Substitutions in an antibody Fv directed at a helix-turn-helix protein

The starting design was an antibody Fv modelled across helices and adjoining loops of a helix-turn-helix type 11 domain-containing protein from a marine sediment metagenome.

Target sequence: MVTAVGSPVIAVLADLPHILGVGRENAMTGATLAARFGHRSDRAVRLAIRQLIDEGLPVASETTAPAGFFIANTQEEVDTYAKALRARLIEDAKRRRDFLRAAKQVKHPGQLPLI

Starting Fv: VH: DVQLQESGPSLVKPSQTLSLTCSVTGDSIDNYYWSWIRKFPGNRLEYMGFVYDEGGAEYNPSLKSRISITRDTSKNQYYLDLNSVTTEDTATYYCANGNLFYWGQGTLVTVSA VL: DIVLTQSPATLSVTPGNSVSLSCRASQSVKPFLHWYQQKSHESPRLLIKYAKRLASGIPSRFSGSGSGTDFTLSINSVETEDFGMYFCQQNYSDIQTFGGGTKLEIK

In silico complex, binder last:
């Protein structure tokens, strides 16, 4: 009997490059990809995609239909996804700044006000 | 190492419910889909359905009125119930993972008086 | 339902010769077509996944080709252990289906 030895991510990583669509119009959602592996969630798929990008496969994603992941095949597709990634970095940096500003008002239990 | 093993009766009388258990070892069943398949004496394979949640299952339409697939994560098992069997339900029954890449050994169930 | 039609139903071959087995889908299954071998009294054994990828531990004399609706399993230089049933299976849809099988037998 052959079993899924080791991390589920390893099995997904091995097969995923061969089932991902090429180009924006062939995007597949994480849920659809996960179902093809018999998984309830797309966690292993998302981790495998991250690893594939690290290994040099340009996997991009899109939120409008057809939504999901695809192998980028044109400079326009690359630029669109890179711009989306940069926008997320900027928004996360703004969120961190705003959180730290709000947190300056946190009082420690049991301490007297300093001023 | 994930392993699947079917268990249950080898002989069932017509009109009764056929009930089988698949015991899974080596990983938790909670995060995956799990399937039942049967092979008729003429070598025809039929996908019966799968379970992915307590109360969450999908069935082959040809069986939908008679089939139930359930799971118990505390026992790491999932189950097949097939109601109102006839001699045409005589088959070897297999459990398998959701994408059918890993199969149990199979168990022959004969339906006869 | 996606219907998989395998042909021929029986294929007789002398060991050492090469064969091809056909599977046609009633609609596109993209690359989600897999091939299995099943010998008497055994569980199905995965040979080819996603139309073309050789499964782990399977000899290189097995290969798969095709996409969409027309798929082929090829066995180069058939060996005596290769005789048995061969099935195609699709998991493009939630309710998966199998072909009717091809019996590979000694000529």
């Amino acid at each position: 009997m052959v079993t899924a030895v080791g991390s589920p991510v390893i099995a997904v990583l091995a097969d995923l490059p061969h089932i991902l669509g090429v180009g924006r119009e062939n995007a597949m959602t994480g849920a659809t990809l996960a179902a093809r592996f018999g998984h309830r969630s797309d966690r292993a798929v998302r981790l495998a995609i991250r690893q594939l990008i690290d290994e040099g496969l340009p996997v991009a994603s899109e939120t409008t239909a057809p939504a999901g992941f695809f192998i980028a095949n044109t400079q326009e597709e690359v630029d669109t996804y890179a711009k989306a990634l940069r926008a997320r970095l900027i928004e996360d940096a703004k969120r961190r700044r705003d959180f730290l500003r709000a947190a300056k008002q946190v009082k420690h239990p049991g301490q007297l006000p300093l001023i | 190492d994930v392993q699947l093993q079917e268990s249950g009766p080898s002989l069932v009388k017509p009109s009764q419910t056929l009930s089988l258990t698949c015991s899974v070892t080596g990983d938790s069943i909670d995060n995956y889909y799990w399937s039942w398949i049967r092979k008729f004496p003429g070598n025809r394979l039929e996908y019966m359905g799968f379970v992915y949640d307590e109360g969450g299952a999908e069935y082959n339409p040809s069986l939908k009125s008679r089939i139930s697939i359930t799971r118990d994560t505390s026992k790491n098992q999932y189950y097949l119930d097939l109601n109102s069997v006839t001699t045409e339900d005589t088959a070897t029954y297999y459990c398998a993972n959701g994408n059918l890449f890993y199969w149990g050994q199979g168990t022959l169930v004969t339906v006869s008086a | 339902d996606i219907v998989l039609t395998q042909s021929p139903a029986t294929l007789s071959v002398t060991p050492g010769n090469s064969v091809s087995l056909s599977c046609r889908a009633s609609q596109s299954v993209k690359p989600f077509l897999h091939w299995y071998q099943q010998k008497s009294h055994e569980s199905p054994r995965l040979l080819i996944k996603y139309a073309k990828r050789l499964a782990s531990g399977i000899p290189s004399r097995f290969s798969g080709s095709g996409s969409g609706t027309d798929f082929t399993l090829s066995i180069n230089s058939v060996e005596t252990e290769d005789f048995g049933m061969y099935f195609c299976q699709q998991n493009y849809s939630d309710i998966q289906t199998f072909g009717g099988g091809t019996k590979l037998e000694i000529k």

Numbering is sequential along each chain; Fv residues are marked VH or VL, and unmarked residues belong to the target. CDR-H1 lay along the G38 to R40 loop, pairing backbone with backbone, while VH N99 rested on F37. VL F32 and VL Y50 covered I19, VL K49 and VL R53 formed salt bridges with D15, and CDR-L3 hydrogen-bonded to R36. Every structure, gain, loss and neutral effect described here was computed rather than measured.

The substitution VL F32->G sharply decreased predicted affinity. This CDR-L1 ring had lain against I19, M28 and R36, and without it no reliable complex was obtained. Glycine probably left their nonpolar surfaces uncovered.

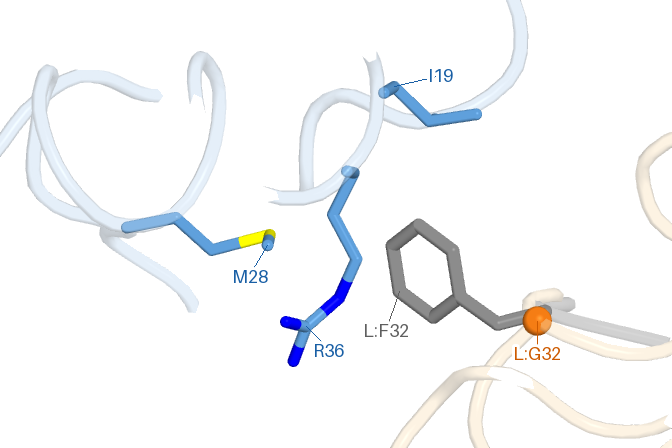
VL F32->G beside I19, M28 and R36, with the old side chain in gray, the new residue in orange and target residues in blue. Throughout, dashed lines are the polar contacts of just the one model drawn; the text goes by what most predictions agree on, which may be fewer bonds.

VL Y92->N was predicted to strengthen binding and became the template, the design on which further variants were built. Either residue at this CDR-L3 position bonded to R36 through its own backbone. VL P31 newly touched I19, so the benefit may have come from a small adjustment of neighboring loops.

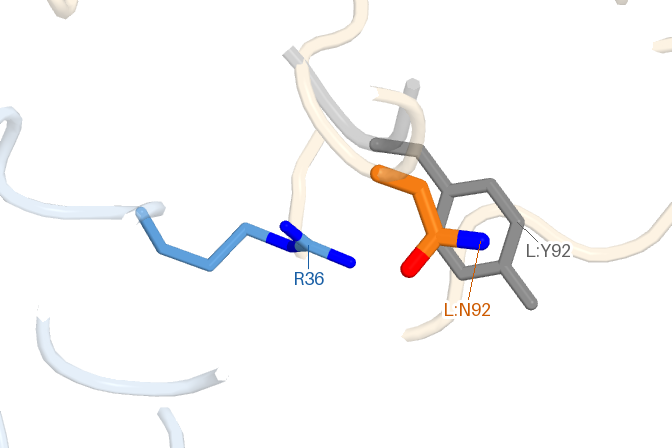
VL Y92->N beside R36.

VH Y32->N/VL N91->I was strongly disfavored by the calculation. In the template, the tyrosine leaned on H39 and the asparagine hydrogen-bonded to the R36 backbone, which an isoleucine side chain cannot do. The variant could not be placed with confidence, and either substitution may have been responsible.

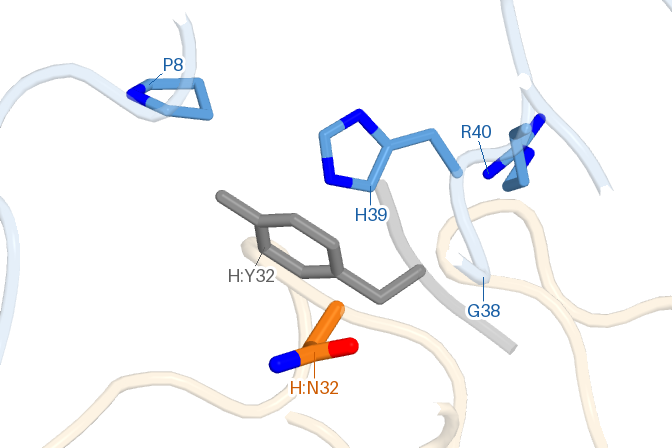
VH Y32->N near P8, G38, H39 and R40.

Made alone, VH Y32->L was expected to reduce affinity. Leucine still reached H39, so the contacts gave no direct explanation. A flat aromatic ring may suit the histidine better than a branched aliphatic group does.

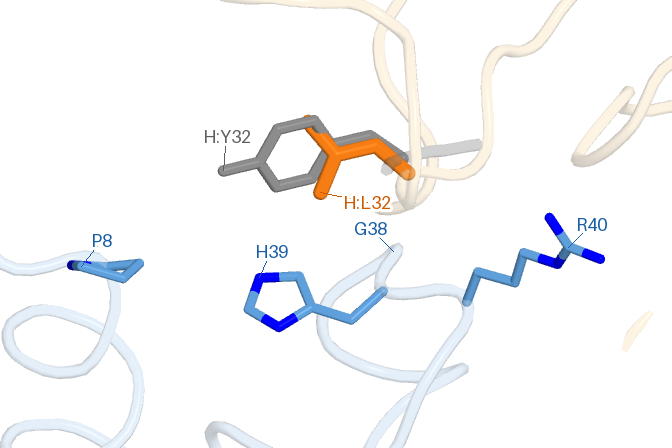
VH Y32->L near P8, G38, H39 and R40.

With VL K49->Y, predicted affinity decreased steeply. The framework lysine had lain against D15 in a salt bridge, which neutral tyrosine cannot form. Loss of that charge pairing may explain why the model found no dependable binding mode.

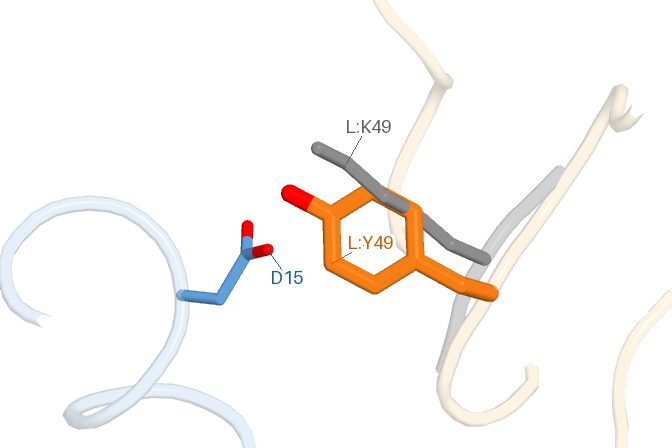
VL K49->Y beside D15.

VL D94->G was predicted to weaken binding greatly. This CDR-L3 aspartate had only grazed R36, too little to explain why the complex became uncertain. Glycine may have loosened the loop, or a negative charge near the arginine may have mattered.

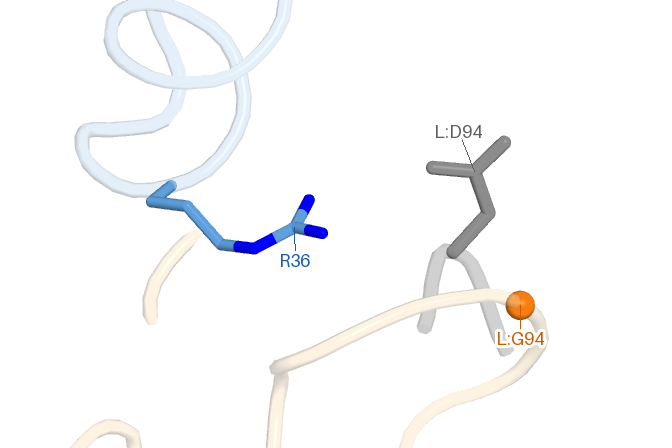
VL D94->G beside R36.

The calculation heavily disfavored VH N99->R/VL N92->A, which had no well-defined placement. VH N99 in CDR-H3 had sat against F37, where a long, charged arginine might fit poorly. Alanine could in principle have kept the backbone bond from VL N92 to R36, but the two effects were not separated.

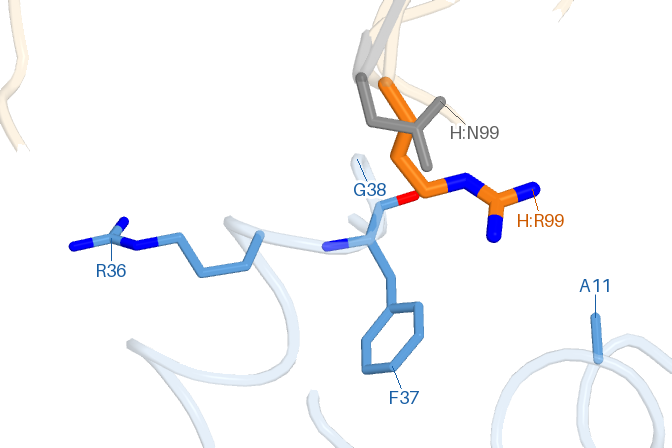
VH N99->R near A11, R36, F37 and G38.

VH Y32->T/VL K49->D brought a large decrease in predicted affinity. It removed the ring beside H39 and turned a positive partner of D15 into a like charge. Either lost packing or repulsion could account for the absence of a convincing complex.

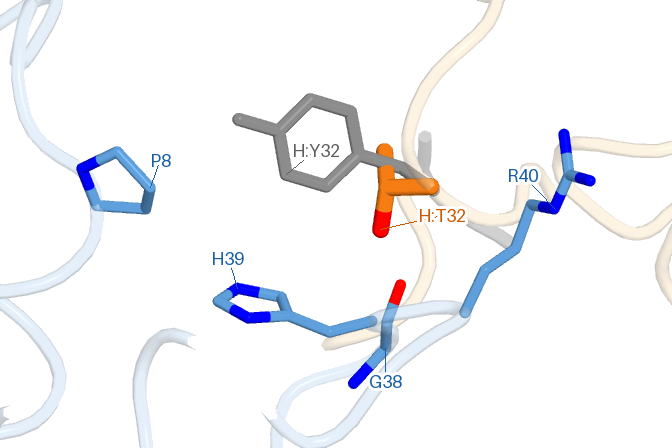
VH Y32->T near P8, G38, H39 and R40.

VL F32->I/VL R53->Y was expected to reduce affinity severely, and its position on the target was uncertain. The variant gave up both the ring over I19, M28 and R36 and the CDR-L2 arginine that paired with D15 and hydrogen-bonded to H18. Shape and charge may each have contributed.

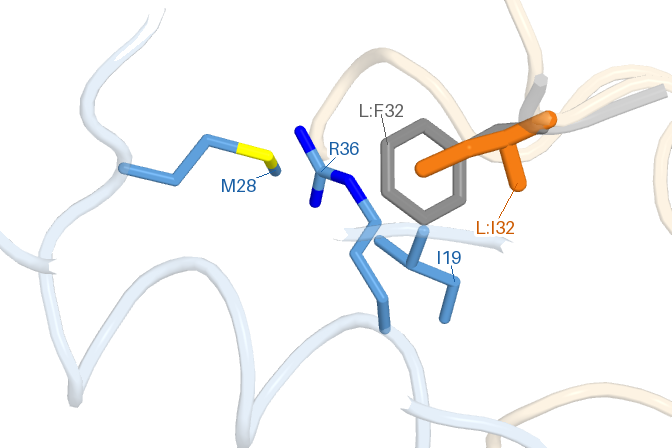
VL F32->I beside I19, M28 and R36.

Predicted affinity decreased greatly with VL Y50->M. The CDR-L2 tyrosine had rested on D15 and I19, whereas methionine yielded no trustworthy arrangement. A flexible chain was probably a poor replacement for a broad, rigid ring.

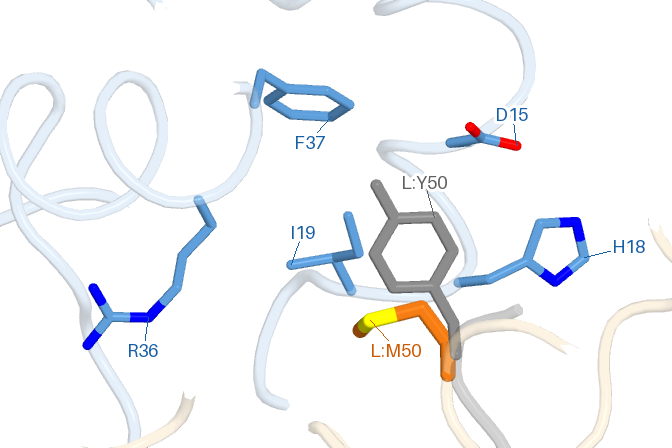
VL Y50->M among D15, H18, I19, R36 and F37.

VH Y33->F left predicted affinity essentially unchanged and was not kept. Phenylalanine preserved the backbone bond to G38 and the packing along G38, H39 and R40. It also touched A35, and VL R53 bonded to the A14 backbone, without evident benefit. The tyrosine hydroxyl therefore appeared dispensable.

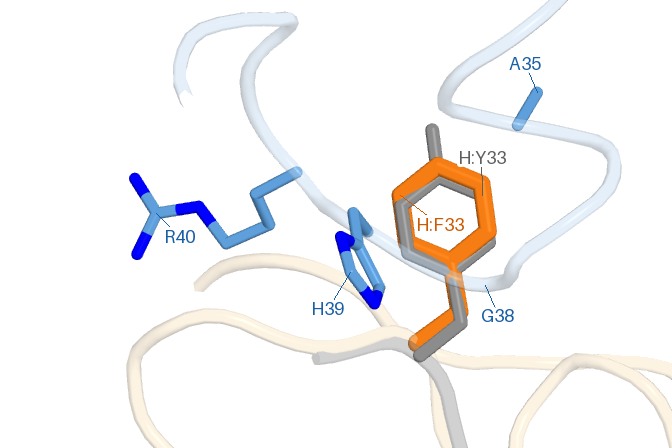
VH Y33->F beside A35, G38, H39 and R40.

VH D53->Y/VH Y102->F was predicted to weaken binding. In CDR-H2, the template's salt bridge from VH D53 to R40 gave way to a glancing contact, and the VH Y52 backbone lost its bond to R40. In CDR-H3, a marginal contact with T3 faded. Although VL R53 gained a bond to the A14 backbone, the disruption around R40 plausibly outweighed it; neither substitution was tested alone.

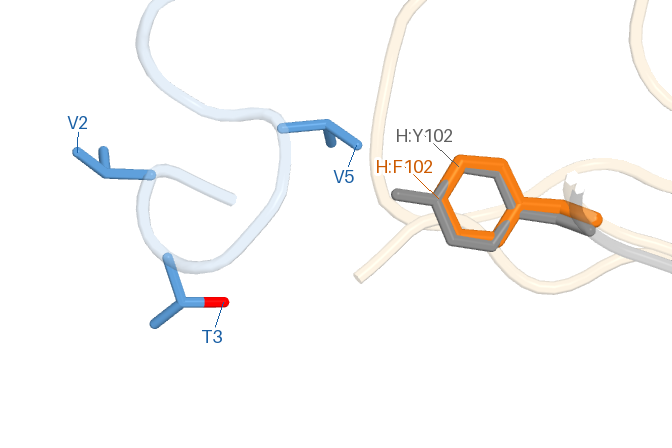
VH Y102->F near V2, T3 and V5.

VH N31->L/VL Y50->F was favored by the calculation, and both substitutions entered the template. Leucine maintained the backbone pairing with R40. Phenylalanine stayed on D15 and I19 and also reached F37, while VH N99 and VL R53 gained hydrogen bonds to the backbones of F37 and A14, respectively. A ring without a hydroxyl may have settled better against I19 and F37, although the gain could not be assigned to either change.

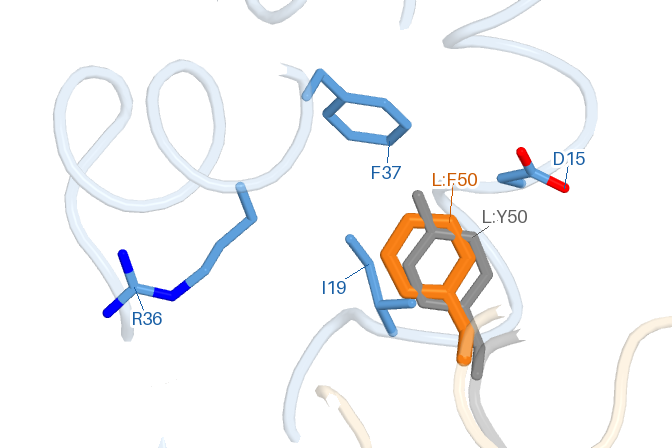
VL Y50->F among D15, I19, R36 and F37.

VH Y33->R increased predicted affinity and was carried forward. Arginine gave up the tyrosine's packing against R40 but kept contact with A35, G38 and H39, including the backbone bond to G38. It added a hydrogen bond to the H39 backbone, and VH Y32 now met P8. Its long side chain apparently supplied packing along with a donor suited to an exposed carbonyl.

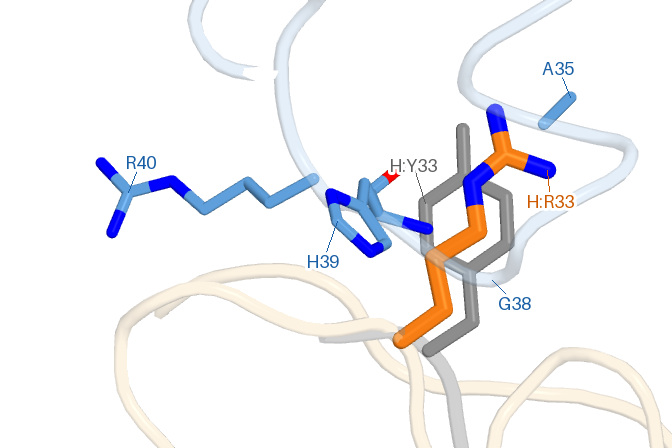
VH Y33->R beside A35, G38, H39 and R40.

VL N91->Y was neutral in the calculation, so the template kept asparagine. Tyrosine retained the packing and its own backbone bond with R36, but its side chain bonded to the backbone of A35 instead of R36 and lay against A35. VH N99 picked up a bond to the R36 backbone, suggesting an even exchange of interactions.

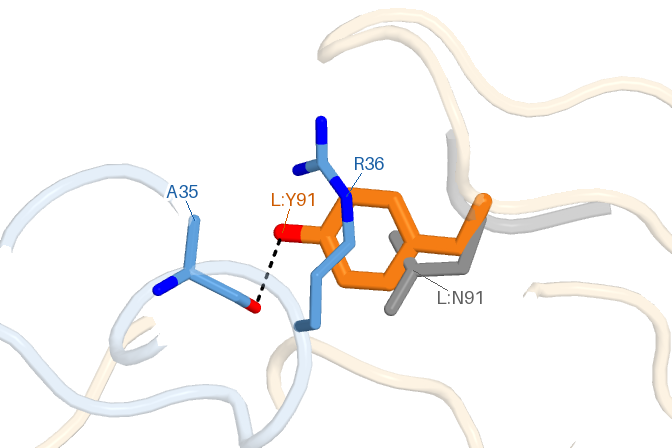
VL N91->Y beside A35 and R36.

For VH N99->H/VL N91->R, binding was predicted to weaken drastically, and no credible complex emerged. These asparagines had hydrogen-bonded to the backbones of F37 and R36, respectively. Larger replacements may have disturbed that fit, and the new arginine may have been repelled by R36, but their separate roles remained unresolved.

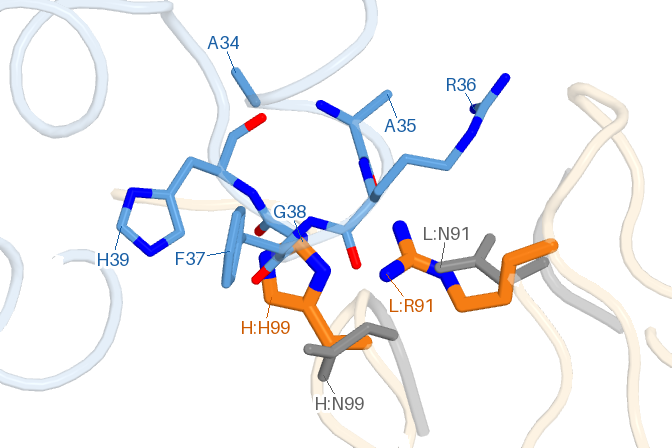
VH N99->H/VL N91->R along the target segment from A34 to H39.

VH D30->E made no appreciable difference to predicted affinity and was not adopted. Aspartate had held R40 through a salt bridge and a backbone hydrogen bond, whereas the longer glutamate scarcely touched it. Those interactions evidently added little, perhaps because water competed for them.

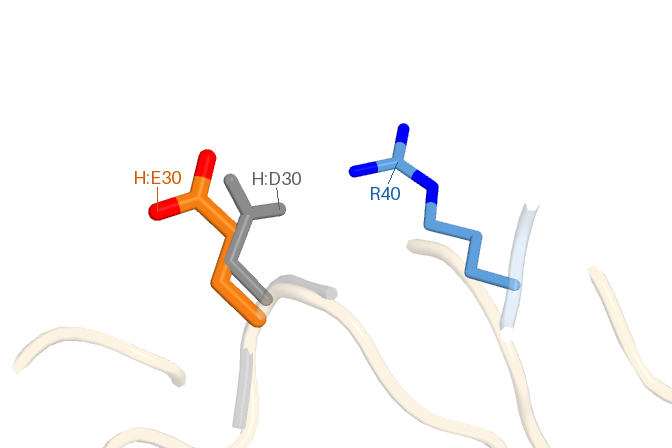
VH D30->E beside R40.

The best design overall combined VH N31->L/VH Y33->R/VL Y50->F/VL Y92->N. Its interface was modelled with confidence, and the calculation favored it over the starting Fv by a wide margin.

Final Fv: VH: DVQLQESGPSLVKPSQTLSLTCSVTGDSIDLYRWSWIRKFPGNRLEYMGFVYDEGGAEYNPSLKSRISITRDTSKNQYYLDLNSVTTEDTATYYCANGNLFYWGQGTLVTVSA VL: DIVLTQSPATLSVTPGNSVSLSCRASQSVKPFLHWYQQKSHESPRLLIKFAKRLASGIPSRFSGSGSGTDFTLSINSVETEDFGMYFCQQNNSDIQTFGGGTKLEIK

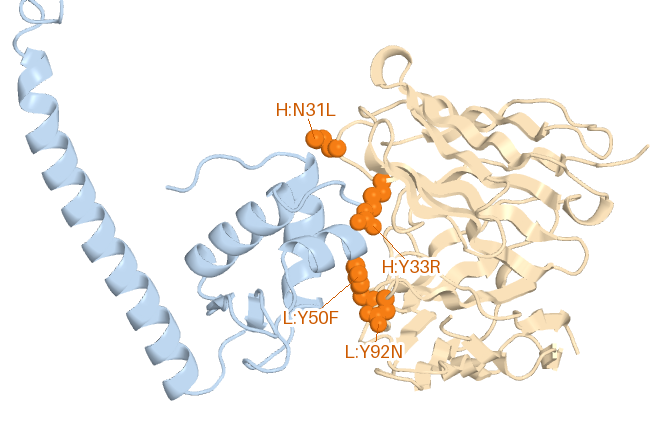
The final complex, with the target in pale blue, the Fv in pale orange and side chains that differ from the start as orange spheres.

Against this target, the predictions favored aromatic rings at VL 32 and VL 50, both phenylalanine in the best design, over the patch formed by I19, M28, R36 and F37. They also favored positive side chains at VL 49 and, on less direct evidence, VL 53, facing D15. Along the segment from A35 to R40, they preferred partners for the target's backbone: arginine at VH 33, asparagine at VH 99, and asparagine or tyrosine at VL 91. Tyrosine at VH 32 covered P8 and H39, and asparagine was preferred to tyrosine at VL 92, while VH 30 tolerated either acidic residue.

The calculations argued against nonaromatic replacements at VH 32, VL 32 and VL 50, loss of positive charge near D15, and glycine at VL 94. Larger residues at VH 99 and removal of the VH 53 carboxylate also appeared unfavorable, although these were seen only in paired substitutions.